The target was a bacterial DUF2087 domain-containing protein.

Target sequence: MSKRKRKINISIFLDDTGKIVQIPVPNRTKIPVLSYLTSKFENDRIYSEKEINEIIDRWHTFGDYFILRRLLIDHRFLERTPNGANYWVVKKVDEKEGDRKWTEGNN

Starting minibinder sequence: QSFYDDFIVEYDVYRGDEEDEDDDYGYFYKSKDKGSKKFKENEALATELFDKAFELFEKILKKNRKKKRLTIILWFNKKGELFRLVQ

The two are predicted to dock like this:
């Protein structure tokens, strides 16, 4: 039996329109919330910091994109240049959900 | 004058009544800030202040893992210096 992908219900952290209303502290629930937020970004695109902030602002309700941006960087969903001029989505290999989509045909 | 508005970050943390791992869904935080002008006028300073605030928040949270509720409020002046902390 292949390793089963677990499904965490993050709806308690979202409002009716899908915006994040609160951030879980434990990684078990935080990582799925951050993954959800990352899905709002395009792969293979370079963003300015202003563009990142605008996208994050569309998907949360508490007016603090700094904390979500920091968490996305810290948990390796995004990377940026040291001066913060450019951001991009991190492609992860041998990870759970994203990796299976990318390396599924590797065998 | 608008330039004397302080930069305030509040973290509100709630933990469930029990230490049961099922209560992880009730363990969350969010921040409020009232320095939106500073965010728009000086992104580099705002980022520095939020990074400092978040690092302090995590340190305090680590020392207080058993408290059911914890509110941390940080005040920064116009020069970007922390001058008040309430928990």
């Amino acid at each position: 039996m292949s390793k089963r992908k677990r499904k965490i219900n993050i709806s308690i952290f979202l409002d009716d329109t899908g915006k994040i209303v609160q951030i879980p502290v434990p990684n078990r629930t935080k990582i799925p919330v951050l993954s959800y937020l990352t899905s709002k970004f395009e792969n293979d695109r370079i963003y300015s910091e202003k563009e990142i902030n605008e996208i994050i602002d569309r998907w949360h309700t508490f007016g603090d994109y700094f904390i979500l941006r920091r968490l996305l960087i810290d948990h390796r969903f995004l990377e940026r240049t040291p001066n913060g001029a450019n951001y991009w989505v991190v492609k992860k290999v041998d990870e759970k959900e994203g990796d299976r989509k990318w390396t599924e045909g590797n065998n | 004058q608008s330039f004397y508005d302080d930069f305030i970050v509040e973290y509100d943390v709630y933990r469930g009544d029990e230490e049961d791992e099922d209560d992880d869904y009730g363990y969350f935080y969010k921040s409020k800030d009232k320095g939106s002008k500073k965010f728009k006028e000086n992104e580099a300073l705002a980022t520095e202040l939020f990074d400092k605030a978040f690092e302090l928040f995590e340190k305090i949270l680590k020392k207080n893992r058993k408290k059911k509720r914890l509110t941390i409020i940080l005040w920064f002046n116009k020069k970007g210096e922390l001058f008040r902390l309430v928990q």

Every structure here was predicted, and every binding outcome was inferred from those predictions rather than measured.

The first step put aspartate in place of the binder's Ala46, and the calculation strongly disfavored it. Ala46, on the second helix, had rested against the target's Phe66. With aspartate there, the binder could not be placed with confidence. A likely reason is that a carboxylate pressed against an aromatic ring gives up water and gets little in return. The starting design remained the template, the best design so far and the basis for the next mutation.

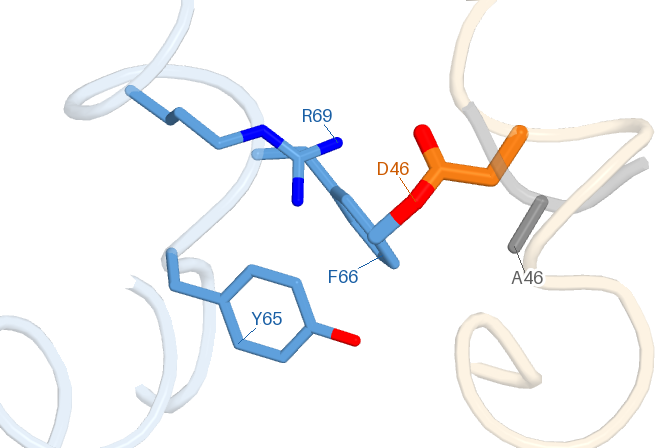
Aspartate in place of Ala46, with the old side chain in gray, the new one in orange and the target's Tyr65, Phe66 and Arg69 in blue. Throughout, dashed lines are the polar contacts of just the one model drawn; the text counts only contacts that most of the models share.

Next came tryptophan in place of Glu43, on the same helix, which made a poorer predicted binder. The glutamate had formed a salt bridge with the target's Arg69 and hydrogen bonds with its Asn53 and Tyr65, while lying near the like charge of its Glu49. The variant gave no reliable model of the complex. Tryptophan cannot reproduce that polar network, which probably mattered more than any repulsion removed.

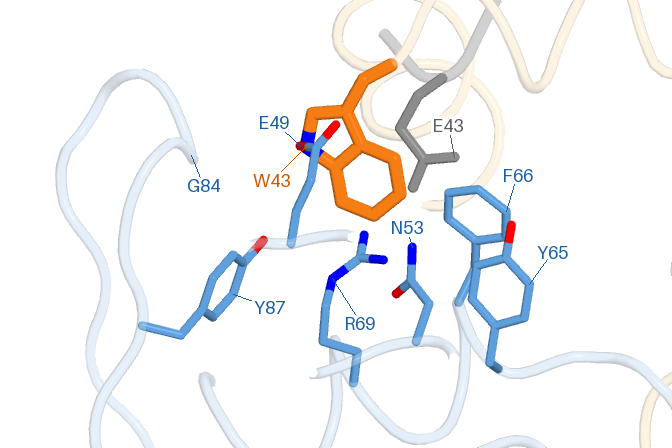
Tryptophan in place of Glu43, among target residues including Glu49, Asn53, Tyr65 and Arg69.

One helical turn along, tyrosine in place of Thr47 came out behind in the prediction. Threonine had made a hydrogen bond to the target's Arg69, and after the mutation the binder's position was uncertain. Both side chains carry a hydroxyl, but tyrosine holds it much farther from the backbone, on a ring that may not have fitted.

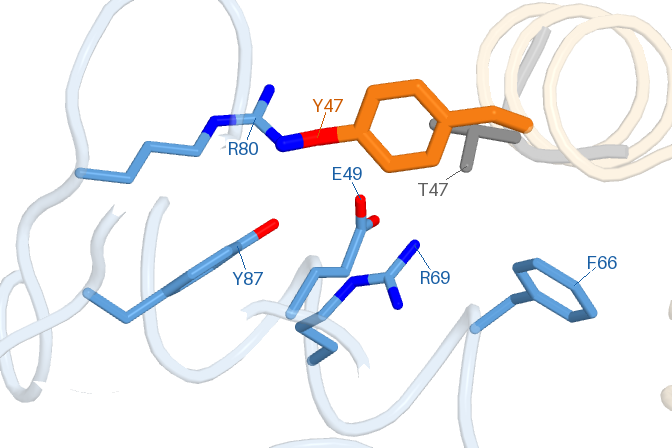
Tyrosine in place of Thr47, near the target's Phe66, Arg69 and Arg80.

On the binder's second strand, arginine in place of Gly35 was favored by the calculation. Glycine had made no lasting contact, whereas arginine lay against the target's Phe66. Elsewhere, the binder's Phe28 gained contact with the target's Phe13, and the binder's Asp33 with the target's Asp64. Arginine's long chain and flat charged tip both suit an aromatic surface, which may explain the gain. This variant became the template.

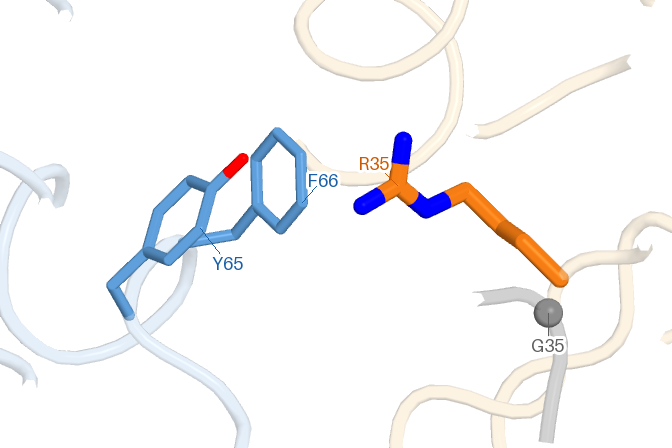
Arginine in place of Gly35, beside the target's Tyr65 and Phe66.

Back on the helix, with lysine in place of Phe54, the predicted effect was negative. The phenylalanine had nestled against the target's Ile67, Arg70 and Leu71, and lysine exchanged all that for a salt bridge with the target's Asp74. Among other shifts, the binder's Asp51 lost a backbone hydrogen bond with the target's Arg70. The new charge pair apparently did not repay the lost nonpolar packing.

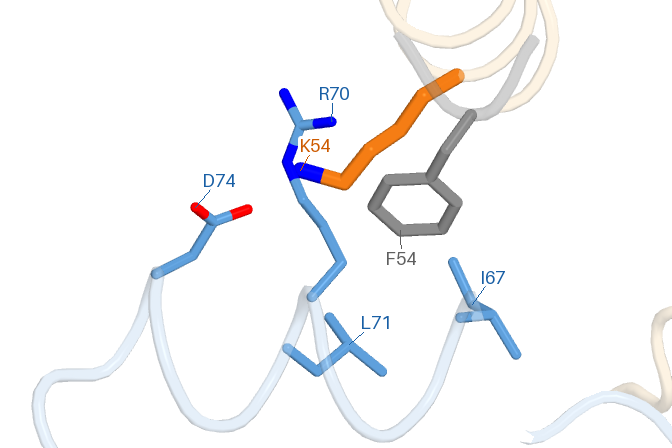
Lysine in place of Phe54, with the target's Ile67, Arg70, Leu71 and Asp74.

At the same position, tyrosine in place of Phe54 made a better predicted binder. Its ring still met the target's Ile67 and Arg70, though no longer Leu71, and the binder's Tyr11 lost touch with the target's Ile67. These contacts do not explain the improvement, although a hydroxyl might suit the polar edge of this patch. Tyr54 joined Arg35 in the template.

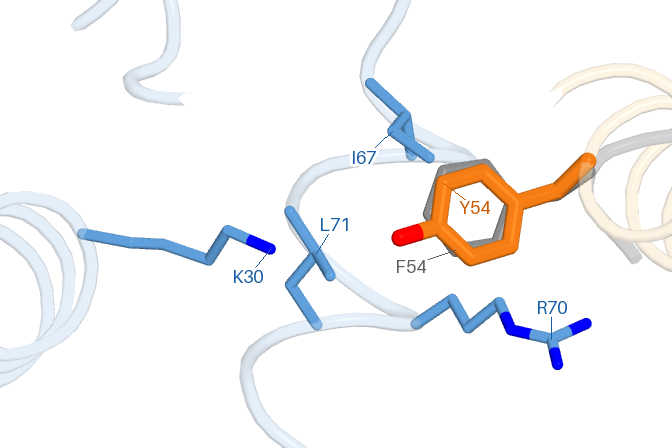
Tyrosine in place of Phe54, with the target's Lys30, Ile67, Arg70 and Leu71.

Valine in place of Phe50, also on the helix, left the prediction about where it was. Phenylalanine had reached the target's Asp64 and Phe66, while valine kept only Phe66, and the binder's Asp33 now sat close to the like charge of the target's Asp64. A smaller hydrophobic group seemed sufficient here, but it offered no advantage, so Phe50 stayed.

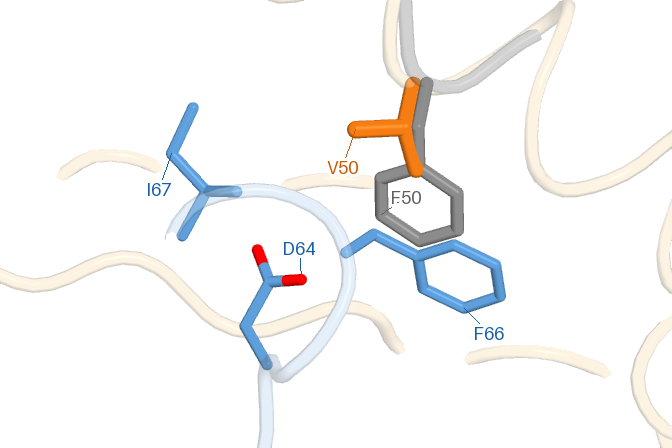
Valine in place of Phe50, near the target's Asp64, Phe66 and Ile67.

The next step, glutamate in place of Tyr54, came out far behind in the prediction. Tyrosine had covered the target's Ile67 and Arg70, and without it no dependable binding arrangement emerged. One might expect an acid to pair with that arginine, yet both a positive and a negative residue had now fared badly here. That suggested a need for an uncharged side chain with ample nonpolar surface.

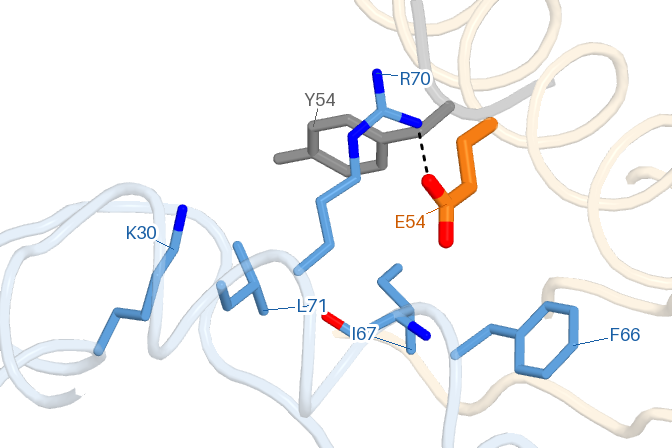
Glutamate in place of Tyr54, facing target residues including Ile67, Arg70 and Leu71.

Glutamine in place of the helix's Asp51 gave a much poorer predicted binder. Aspartate had held the target's Arg70 through a salt bridge and a backbone hydrogen bond, and the variant could not be docked with confidence. Glutamine can still form hydrogen bonds, but it is neutral and longer, so the charge, the shorter reach or both were probably important.

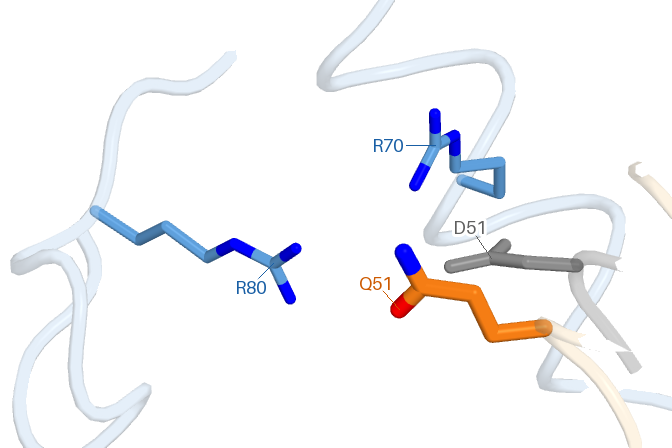
Glutamine in place of Asp51, beside the target's Arg70 and Arg80.

On the second strand, valine in place of Asp33 was strongly favored by the calculation. Aspartate had only grazed the target's Gly63, Asp64 and Phe66. Valine settled against the latter two, and its backbone formed a hydrogen bond with that of Gly63. The binder's Arg35 also gained a hydrogen bond to the target's Tyr65, and the binder's Phe50 reached the target's Ile67, although Asp51 on the binder lost its backbone bond with the target's Arg70.

Valine suits a strand, offers nonpolar surface to an aromatic ring and brings no negative charge next to an acid. Any of these could have helped, and this step did not separate them. Val33 was carried forward in the template.

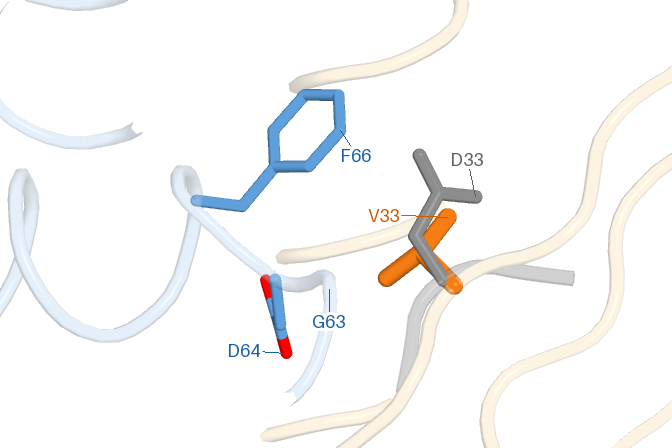
Valine in place of Asp33, with the target's Gly63, Asp64 and Phe66.

With methionine in place of the binder's Tyr54, the predicted effect was roughly neutral. Methionine lay against the target's Ile67 and Arg70, just as tyrosine had. An aromatic ring therefore seemed optional, provided the side chain was sizeable and uncharged. The template kept tyrosine.

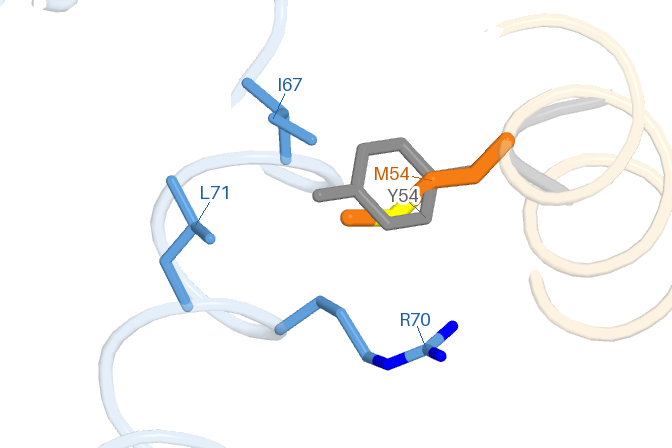
Methionine in place of Tyr54, near the target's Ile67, Arg70 and Leu71.

In the loop before the second strand, glutamate in place of Tyr25 came out about level in the prediction. Tyrosine had touched the target's Ile8, Ile12, Phe13 and Thr29 and made a hydrogen bond to the backbone of its Asn9. Glutamate retained only Ile12, so those other contacts may have contributed less than their extent suggested. The mutation was not kept.

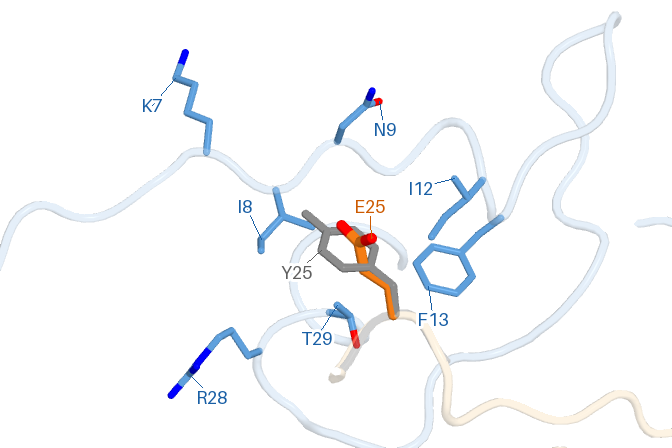
Glutamate in place of Tyr25, with the target's Ile8, Asn9, Ile12, Phe13 and Thr29.

Valine in place of Ala46, back on the helix, was disfavored by the calculation. Like alanine, it touched the target's Phe66, but the binder's nearby Glu43 lost its hydrogen bond to the target's Asn53 and its packing against the target's Tyr65. The branched side chain, also less suited to a helix, may have nudged the binder away. Together with the aspartate result, this pointed to a tight space best filled by something small.

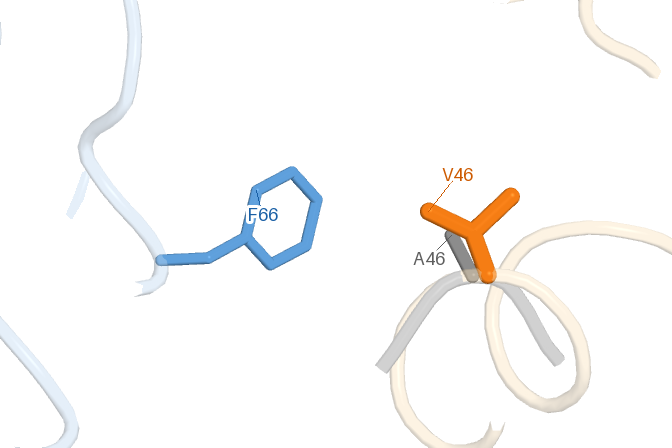
Valine in place of Ala46, beside the target's Phe66.

Glutamate in place of Asp22, in the binder's loop, made little difference to the prediction. Aspartate had just brushed the target's Arg28, and glutamate found no consistent partner. Lengthening a peripheral side chain while keeping its charge presumably changed little, and the template stayed as it was.

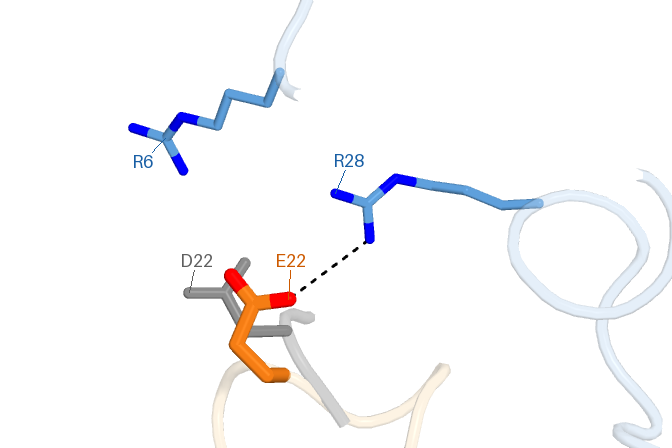
Glutamate in place of Asp22, shown with the target's Arg6 and Arg28.

Aspartate in place of the binder's Tyr25 was neither favored nor disfavored to any clear degree. Like glutamate, it kept contact with the target's Ile12 and gave up the rest of tyrosine's partners. The length of the acid did not appear to matter, and tyrosine was retained.

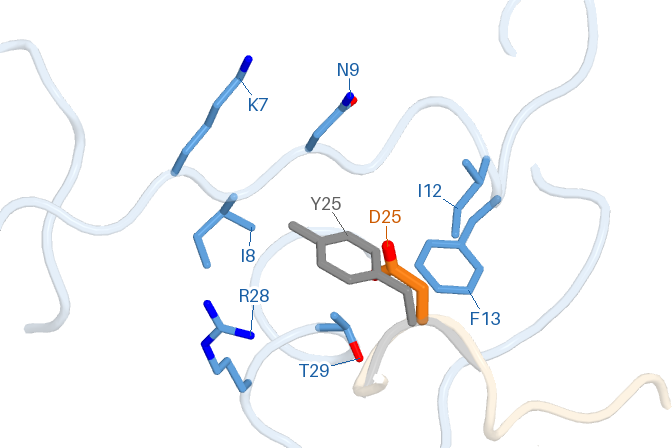
Aspartate in place of Tyr25, near the target's Ile8, Asn9, Ile12, Phe13 and Thr29.

On the second strand, tryptophan in place of Phe28 gave a comparable predicted binder. Either ring leaned on the target's Phe13 and Gln22, though with tryptophan the binder's Asp24 no longer packed against the target's Arg28. There seemed to be room for a larger ring but nothing new for it to reach, and Phe28 remained.

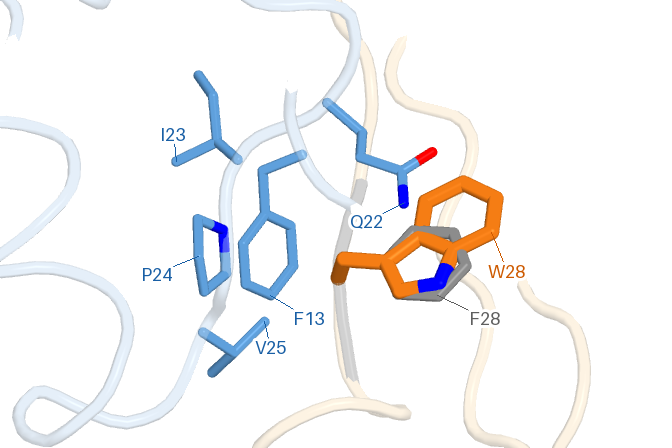
Tryptophan in place of Phe28, among target residues including Phe13 and Gln22.

Arginine in place of Tyr25, in the loop, ran about even with the template in the prediction and was not adopted. Of tyrosine's contacts, again only the target's Ile12 remained. With either charge tolerated, this position was probably exposed enough for a charged tip to stay in water.

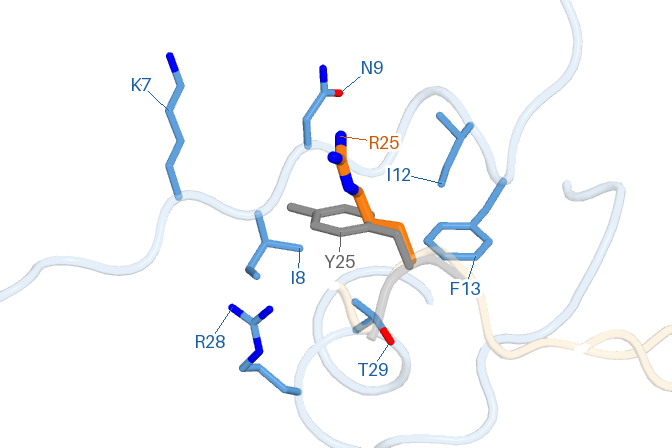
Arginine in place of Tyr25, beside the target's Ile8, Asn9, Ile12, Phe13 and Thr29.

The best design of the series carried valine in place of Asp33, arginine in place of Gly35 and tyrosine in place of Phe54. It came out far ahead of the start in the prediction, with a confidently modelled interface.

Final minibinder sequence: QSFYDDFIVEYDVYRGDEEDEDDDYGYFYKSKVKRSKKFKENEALATELFDKAYELFEKILKKNRKKKRLTIILWFNKKGELFRLVQ

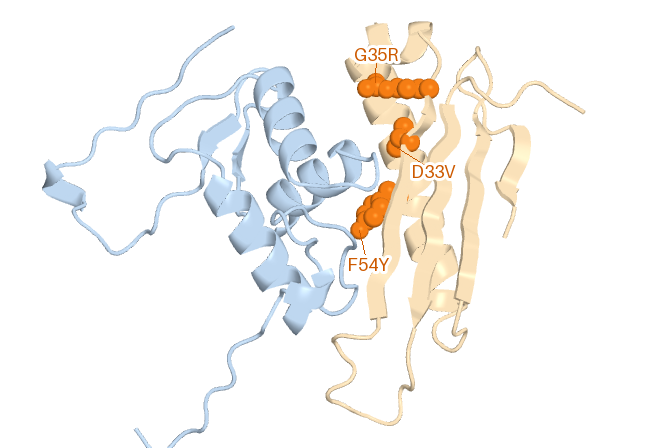
The whole final complex, with the target in pale blue, the binder in pale orange and the side chains that differ from the start as orange spheres.

So what did this target want? The predictions favored a binder that met it with a strand and a helix. Along the strand, Tyr27, Tyr29 and Val33 paired their backbones with the target's Val25, Ile23 and Gly63, respectively, although those two tyrosines were never varied. Near the target's Asp64 and Phe66, nonpolar valine was much preferred to an acid at binder position 33, and arginine to glycine at 35.

On the helix, the predictions favored a small residue at 46 and a hydrophobic one at 50, both against the target's Phe66, and a large uncharged one, tyrosine or methionine, at 54 over its Ile67 and Arg70. They also favored keeping the binder's polar partners for the target's arginines: Glu43 and Thr47 for Arg69, and Asp51 for Arg70. Binder positions 22, 25 and 28 tolerated the mutations tried, without gain. The changes to avoid, by these calculations, were bulky aromatics at 43 or 47, a larger or charged residue at 46, loss of the aspartate at 51 and a charge of either sign at 54.